The surface this minibinder covers on the tape measure chaperone is mostly helical. It holds a hydrophobic patch of methionines, phenylalanines and a valine, along with basic and acidic side chains. The binder meets it with its second and third helices and one loop residue.

The target sequence: MINLKDITLETRTIEVTYPGMPHVKLKLNYMSRAASKRVMSMGNRDEWVNGTMMKVRDEDKFLEAFVDAAISGWTGLTIADVEKLMLIETEADPATEVPFSRDNAIMLMQNSAAFDSWINETVFQLDNFRSPKS

The starting binder: MKLTAKQFEEVLKKVVREYLNSSDPQVRFYVHQLRAELKRGLETESEIEYAQEIIDALVAIKGEEVLN

Computed backbone of the complex, before any changes:
């Protein structure tokens, strides 16, 4: 007998190429309903306002939670690529790689509407994660 | 006033259309979730309940006018 709890995956990781940047590969995770609810919950905090407990937005916690859930890594991202996505100023060689980190991912989400939109479009679509490459 | 499933779906489509390009990253996050749920279709009670949960979170941020 098949028990769905024994064969169910909450999430799966895929490797995808960033559009227009053939050397930039990201490792992205499917945003399940459970993961999405956790991110929604982390984006608010309880706070006493005029003697009443209320939920108040916490945008920094939201971005940390979303990035932690949705993005596992990237390779091949360079300063030249980042210049295409957001406004930066640096003396670094354009070919210098920008390593994956939580903080770097948050900066891209905050400062590049194109990057943020692409992440959102990708991670909520179950079909992107249904048929992994062997 | 109660909405039918079809009326609810039309409200959600309007919300997605209006807020997809919001400058607020939390609003975009909620709207992209709604868009994904609408693409699959809101056929089961569980699907409708989840979409309602997302709408409630969005109303908490933007206020009731989001539903107009």
């Amino acid at each position: 007998m098949i028990n769905l709890k024994d064969i169910t995956l909450e999430t799966r990781t895929i490797e995808v190429t960033y559009p227009g940047m053939p050397h930039v590969k990201l490792k992205l995770n499917y945003m399940s309903r459970a993961a999405s609810k956790r991110v929604m919950s982390m984006g608010n905090r309880d706070e006493w306002v005029n003697g009443t407990m209320m939920k108040v937005r916490d945008e920094d916690k939201f971005l940390e939670a979303f990035v932690d859930a949705a993005i596992s890594g990237w390779t091949g991202l360079t300063i030249a690529d980042v210049e295409k996505l957001m406004l930066i100023e640096t003396e670094a060689d354009p070919a210098t790689e920008v390593p994956f980190s939580r903080d770097n991912a948050i900066m891209l989400m905050q400062n590049s509407a194109a990057f943020d939109s692409w992440i959102n479009e990708t991670v909520f679509q179950l079909d992107n994660f249904r048929s992994p490459k062997s | 006033m109660k909405l039918t499933a079809k009326q609810f779906e039309e409200v959600l489509k309007k919300v997605v259309r209006e807020y997809l390009n919001s400058s607020d990253p939390q609003v975009r996050f909620y709207v992209h979730q709604l868009r994904a749920e609408l693409k699959r279709g809101l056929e089961t009670e569980s699907e409708i309940e989840y979409a309602q949960e997302i709408i409630d979170a969005l109303v908490a941020i933007k206020g009731e006018e989001v539903l107009n």

Every structure here, and every verdict on whether a change strengthens, weakens or maintains binding, comes from calculation rather than measurement. Each step starts from the best design so far, which we call the parent sequence, and is compared with it.

## Step 1: E53Y

We begin in binder helix 3 with E53Y, replacing a glutamate that forms a salt bridge with target K37. Predicted affinity increases, and Y53 joins the parent sequence. The tyrosine lies against target K37 and M40, so covering nonpolar surface is probably worth more here than the charge pair.

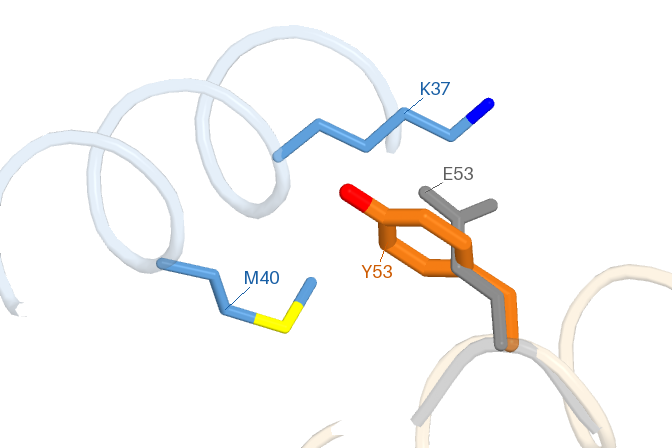
E53Y beside target K37 and M40, with the old side chain gray, the new one orange and target residues blue. These views use one predicted model apiece and draw its polar contacts as dashes; the description keeps to bonds found in a majority of the models.

## Step 2: A36I

In helix 2, A36I enlarges an alanine that rests on target F124. The change is predicted to be neutral, and we keep alanine. Isoleucine still touches F124, but binder H32 loses its contact with that ring, so the added bulk may merely displace a neighbor.

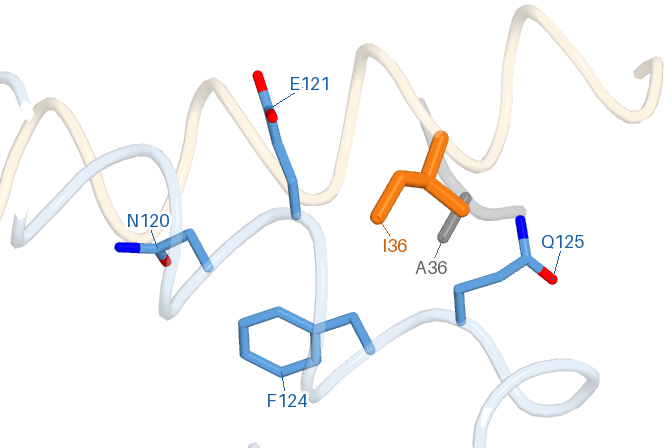
A36I with target N120, E121, F124 and Q125.

## Step 3: R35Y

R35Y removes a helix 2 arginine paired with target E121. Predicted affinity is essentially unchanged, and the parent sequence stands. Tyrosine finds no lasting partner on the target, which suggests that this salt bridge contributes little.

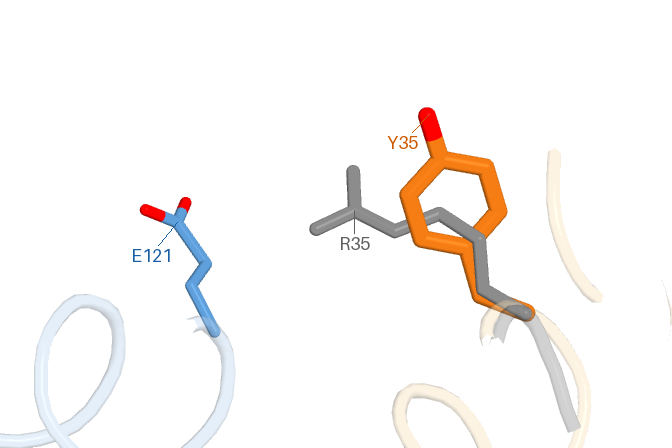
R35Y and target E121.

## Step 4: Q26W

Binder Q26, in helix 2, hydrogen-bonds to target R57 and leans on F62. Changing it to tryptophan is disfavored by the calculation. The ring touches target G43, R57 and F62, but the hydrogen bond is gone, and the extra surface apparently cannot repay that loss.

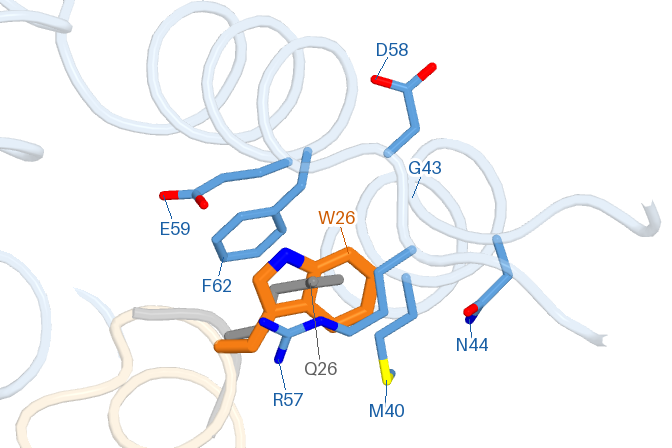
Q26W among target residues including G43, R57 and F62.

## Step 5: Y30M

Y30M replaces the binder's helix 2 tyrosine, which sits against target M40. The calculation has no real preference, so tyrosine stays. Methionine keeps the contact with M40, and either side chain seems able to supply the nonpolar surface.

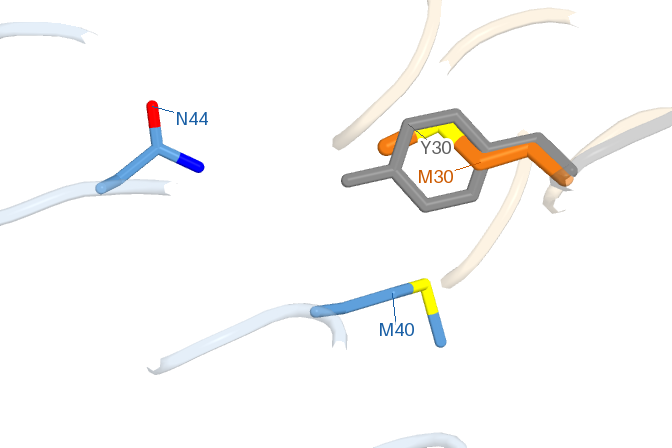
Binder Y30M with target M40 and N44.

## Step 6: R28H

Next comes R28H, at a helix 2 arginine that lies along target D116 and forms a salt bridge with it. Predicted affinity decreases. Histidine hydrogen-bonds to D116 and also touches target S117, but a shorter, mostly uncharged side chain is probably a weaker partner for a carboxylate.

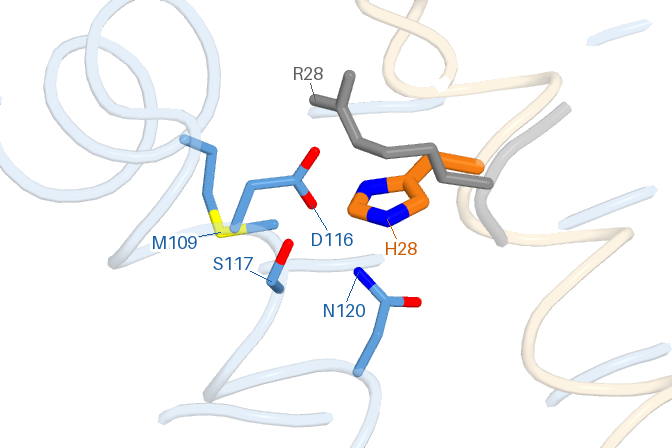
R28H with target M109, D116, S117 and N120.

## Step 7: R40S

R40S shortens a helix 2 arginine that only grazes target L126. The change is predicted to be neutral and is not carried forward. Serine makes no persistent contact, and there was presumably little to lose at this edge of the interface.

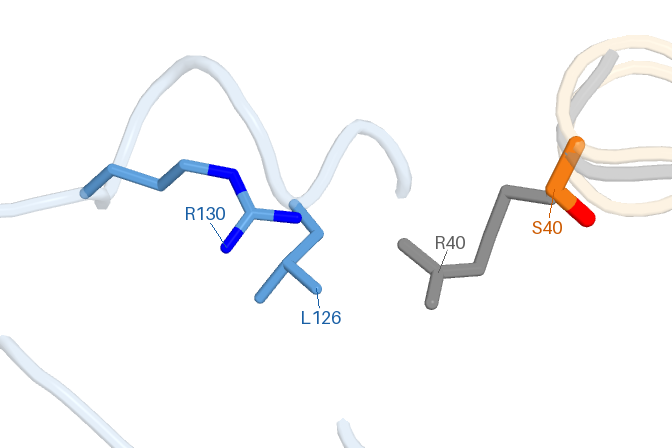
R40S with target L126 and R130.

## Step 8: A36R

We return to the binder alanine on target F124, now with A36R. This is predicted to be deleterious. Arginine keeps the F124 contact and adds hydrogen bonds to target Y30, S36 and the backbone of M31, so the contacts alone do not explain the result. One possibility is the cost of confining a positive charge near target R33.

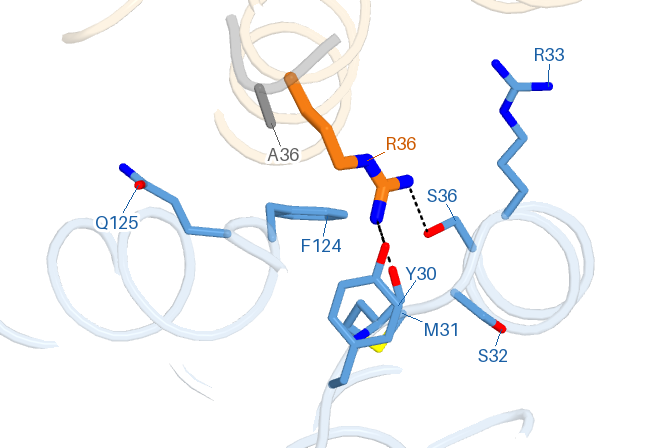
A36R among target residues including Y30, M31, R33, S36 and F124.

## Step 9: Q26T and H32E

Here two helix 2 changes come together. Q26T alters the partner of target R57 and F62, while H32E replaces a histidine lying against target N120, E121 and F124. The pair is strongly disfavored, and the calculation cannot place the binder reliably. A glutamate beside target E121 may be repelled, but this step cannot divide the blame.

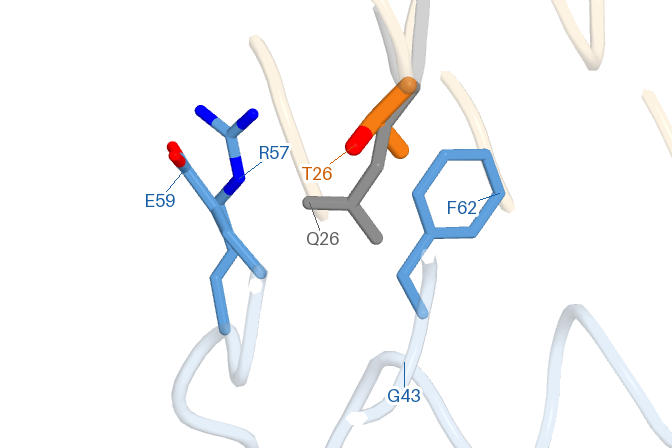
Q26T, with the variant laid onto the earlier design's pose, beside target G43, R57, E59 and F62.

## Step 10: Q26T

Now take Q26T alone, at the same glutamine that hydrogen-bonds to target R57. Predicted affinity decreases, though less than for the pair, suggesting that H32E added damage of its own. Threonine touches target R57 and F62 without the hydrogen bond. Since a larger and a smaller replacement both lose ground, glutamine's reach and polar tip probably suit this spot.

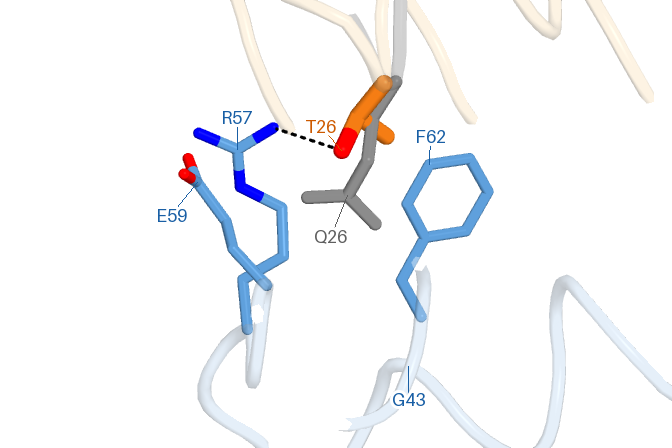
Q26T with target G43, R57, E59 and F62.

## Step 11: R28H and F29N

R28H, at the partner of target D116, is now combined with F29N. Binder F29 extends from helix 2 into a pocket of target M31, S36, V39, M40, F62, F66 and F124. Predicted affinity decreases sharply, and no trustworthy bound arrangement emerges. R28H alone was milder, so the further loss likely comes from putting a small polar amide in a hydrophobic pocket.

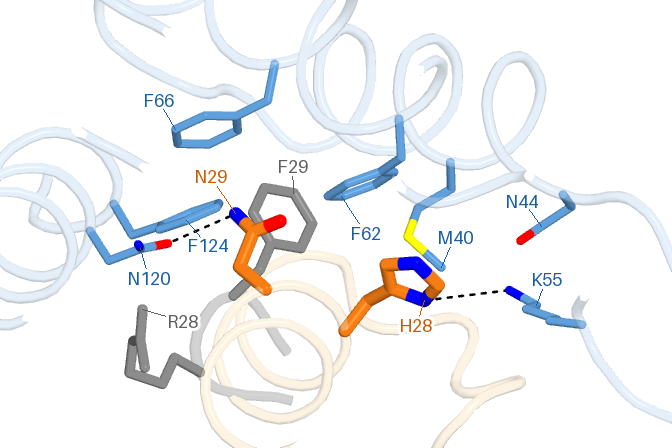
F29N and R28H with target residues including M40, F62, F66 and F124.

## Step 12: S46E

In helix 3, S46E replaces a serine hydrogen-bonded to target R33. The predicted effect is neutral, and serine remains. Despite its opposite charge, glutamate does not settle on R33, while binder R40 gains a hydrogen bond to target Y30. The serine's bond appears either modest or easily compensated.

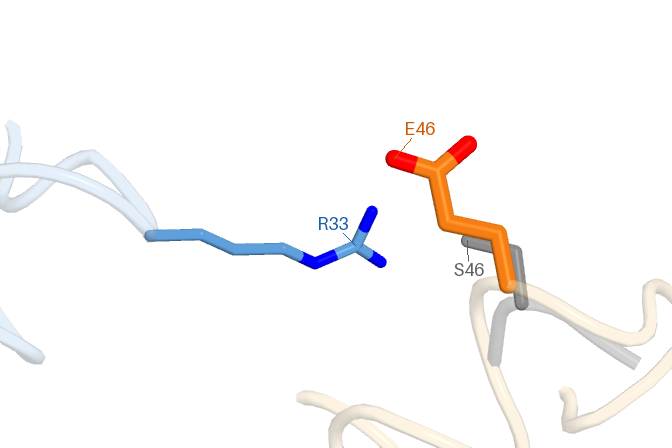
S46E and target R33.

## Step 13: E47Q

One position along, E47Q takes the charge off a glutamate that just brushes target R33. Predicted affinity holds level, leaving the parent sequence as it is. Glutamine makes the same marginal contact, so the glutamate's charge was probably doing little.

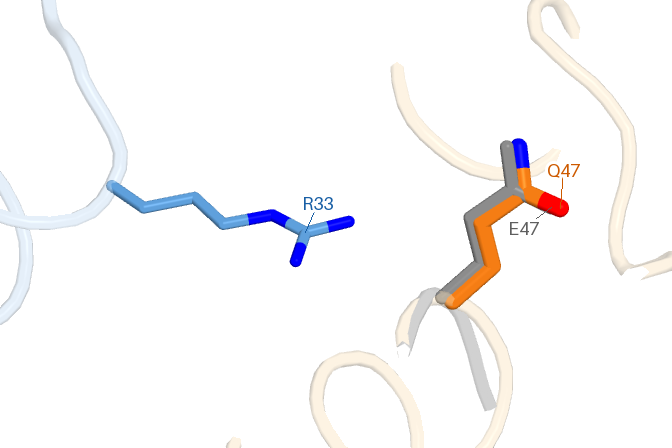
E47Q and target R33.

## Step 14: Q33L

Q33L changes a helix 2 glutamine that hydrogen-bonds to target S36 and touches F124. It is favored by the calculation, and L33 enters the parent sequence. Leucine nestles against target S36, M40 and F124, and binder I54 also reaches M40. Meanwhile, binder F29 loses contact with S36 and M40, and binder R35 loses its salt bridge. Better coverage of the hydrophobic patch plausibly outweighs these losses and the missing hydrogen bond.

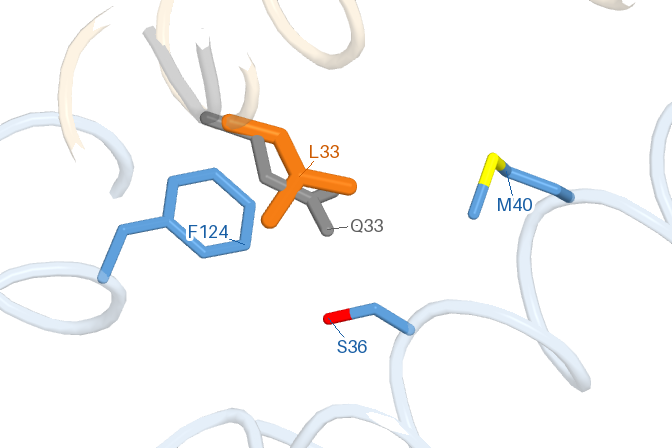
Q33L with target S36, M40 and F124.

## Step 15: H32R

H32R puts arginine where the binder's histidine meets target N120, E121 and F124. The change is predicted to be highly deleterious, and the binder's position becomes uncertain. Glutamate here also fared poorly, albeit alongside Q26T, so the fit of the compact ring may matter more than charge.

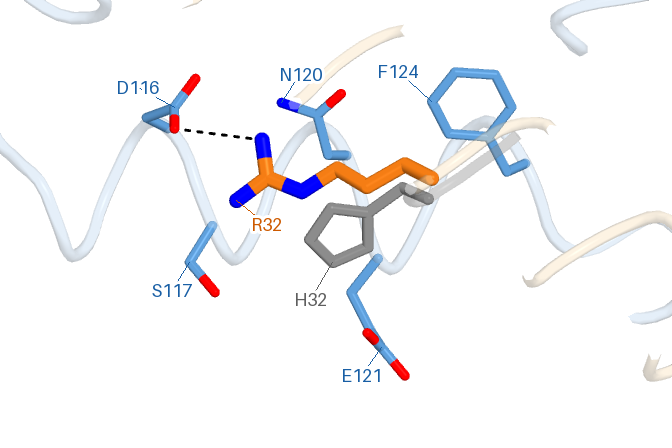
H32R with target D116, S117, N120, E121 and F124.

## Step 16: Y50I

Binder Y50, in helix 3, lies against target R33 and K37. With Y50I, predicted affinity decreases greatly. The modelled complex is too uncertain to show new contacts, but a short, branched side chain probably cannot span those two long basic residues as a flat ring does.

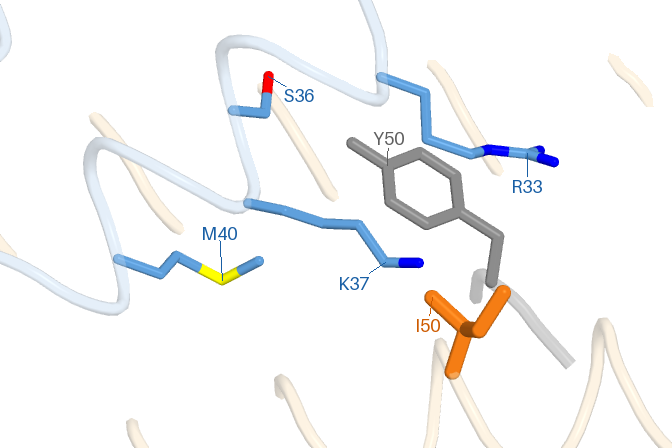
Y50I with target R33, S36, K37 and M40.

## Step 17: D24V

D24V removes a loop aspartate that forms a salt bridge with target R57. The calculation rates the two about equally, and we retain aspartate. Valine only skims target R57 and E59, and binder Q26 loses its hydrogen bond to R57, while binder R35 regains its bridge to target E121. These links to R57 thus seem dispensable here, so the lost hydrogen bond may be only part of the story at position 26.

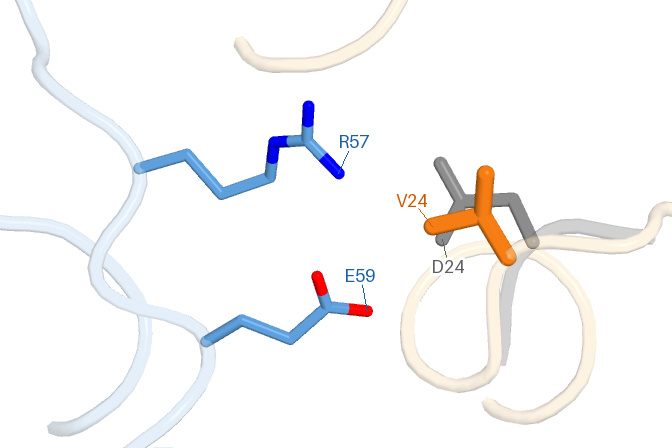
D24V with target R57 and E59.

## Step 18: E47D and I61T

Both changes lie in helix 3. E47D shortens the glutamate at the fringe of target R33, and I61T replaces an isoleucine resting on target R57. Together they are predicted to be beneficial, and both pass into the parent sequence. D47 forms a salt bridge with R33, and T61 stays against R57. Binder F29 also recovers target S36 and M40, and binder R28 reaches target A113. The new bridge is a plausible contributor, but neither change is tested alone.

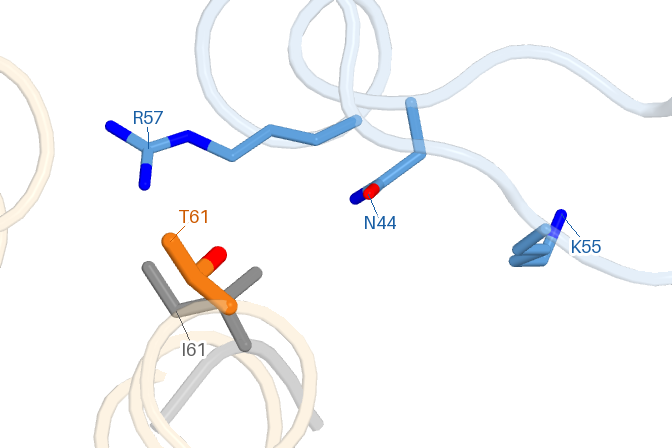
I61T with target N44, K55 and R57.

## Step 19: D24K and S46N

D24K reverses the charge of the loop residue paired with target R57 and close to E59, while S46N replaces the serine bonded to target R33. The combination is disfavored by the calculation and is dropped. Lysine holds no stable contact, and asparagine scarcely reaches R33. Each position tolerated a different change earlier, so the cause may be repulsion between lysine and R57, or the two losses adding up.

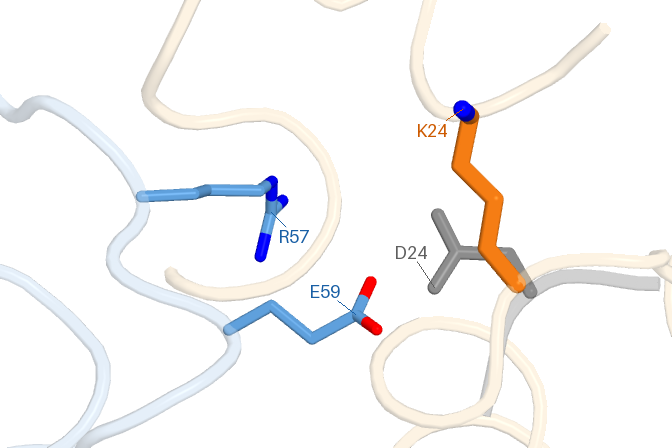
D24K with target R57 and E59.

## What the target asks of a binder

The best design comes from step 18 and carries Q33L, E47D, E53Y and I61T. Its predicted affinity is far higher than the starting binder's, and its interface is modelled with confidence.

Its sequence: MKLTAKQFEEVLKKVVREYLNSSDPQVRFYVHLLRAELKRGLETESDIEYAQYIIDALVATKGEEVLN

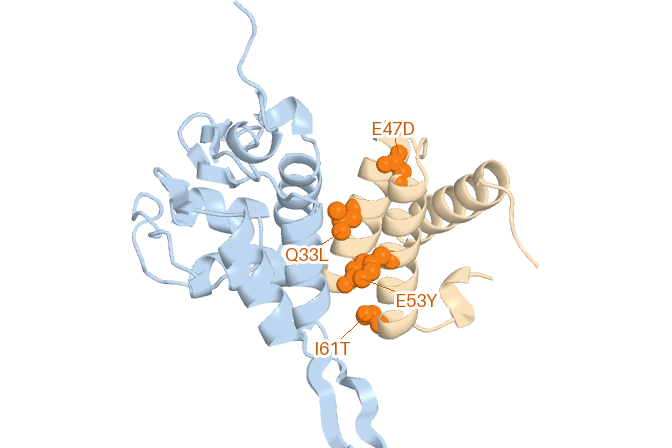
The whole final complex, with the target pale blue, the binder pale orange and side chains that differ from the start as orange spheres.

The predictions favor a binder that covers the target's hydrophobic patch from helix 2, with an aromatic F29 in the pocket, a nonpolar L33 against target M40 and F124, and tyrosine or methionine at binder position 30. From helix 3, they favor tyrosines at 50 and 53, laid over target R33, K37 and M40.

Around that center, the preferred binder residues are glutamine at 26 for target R57, arginine at 28 for target D116, and histidine at 32 against target N120, E121 and F124. Aspartate at binder position 47, facing target R33, and threonine at 61 are favored as a pair. Binder positions 24, 35, 36, 40 and 46 each tolerate a substitution with no predicted gain.

The calculations argue against a small polar residue at binder position 29, arginine or probably glutamate at 32, isoleucine at 50, tryptophan or threonine at 26, histidine at 28, arginine at 36, and D24K combined with S46N. Above all, they favor well-fitted rings and nonpolar side chains at the center, with polar partners of suitable length around them.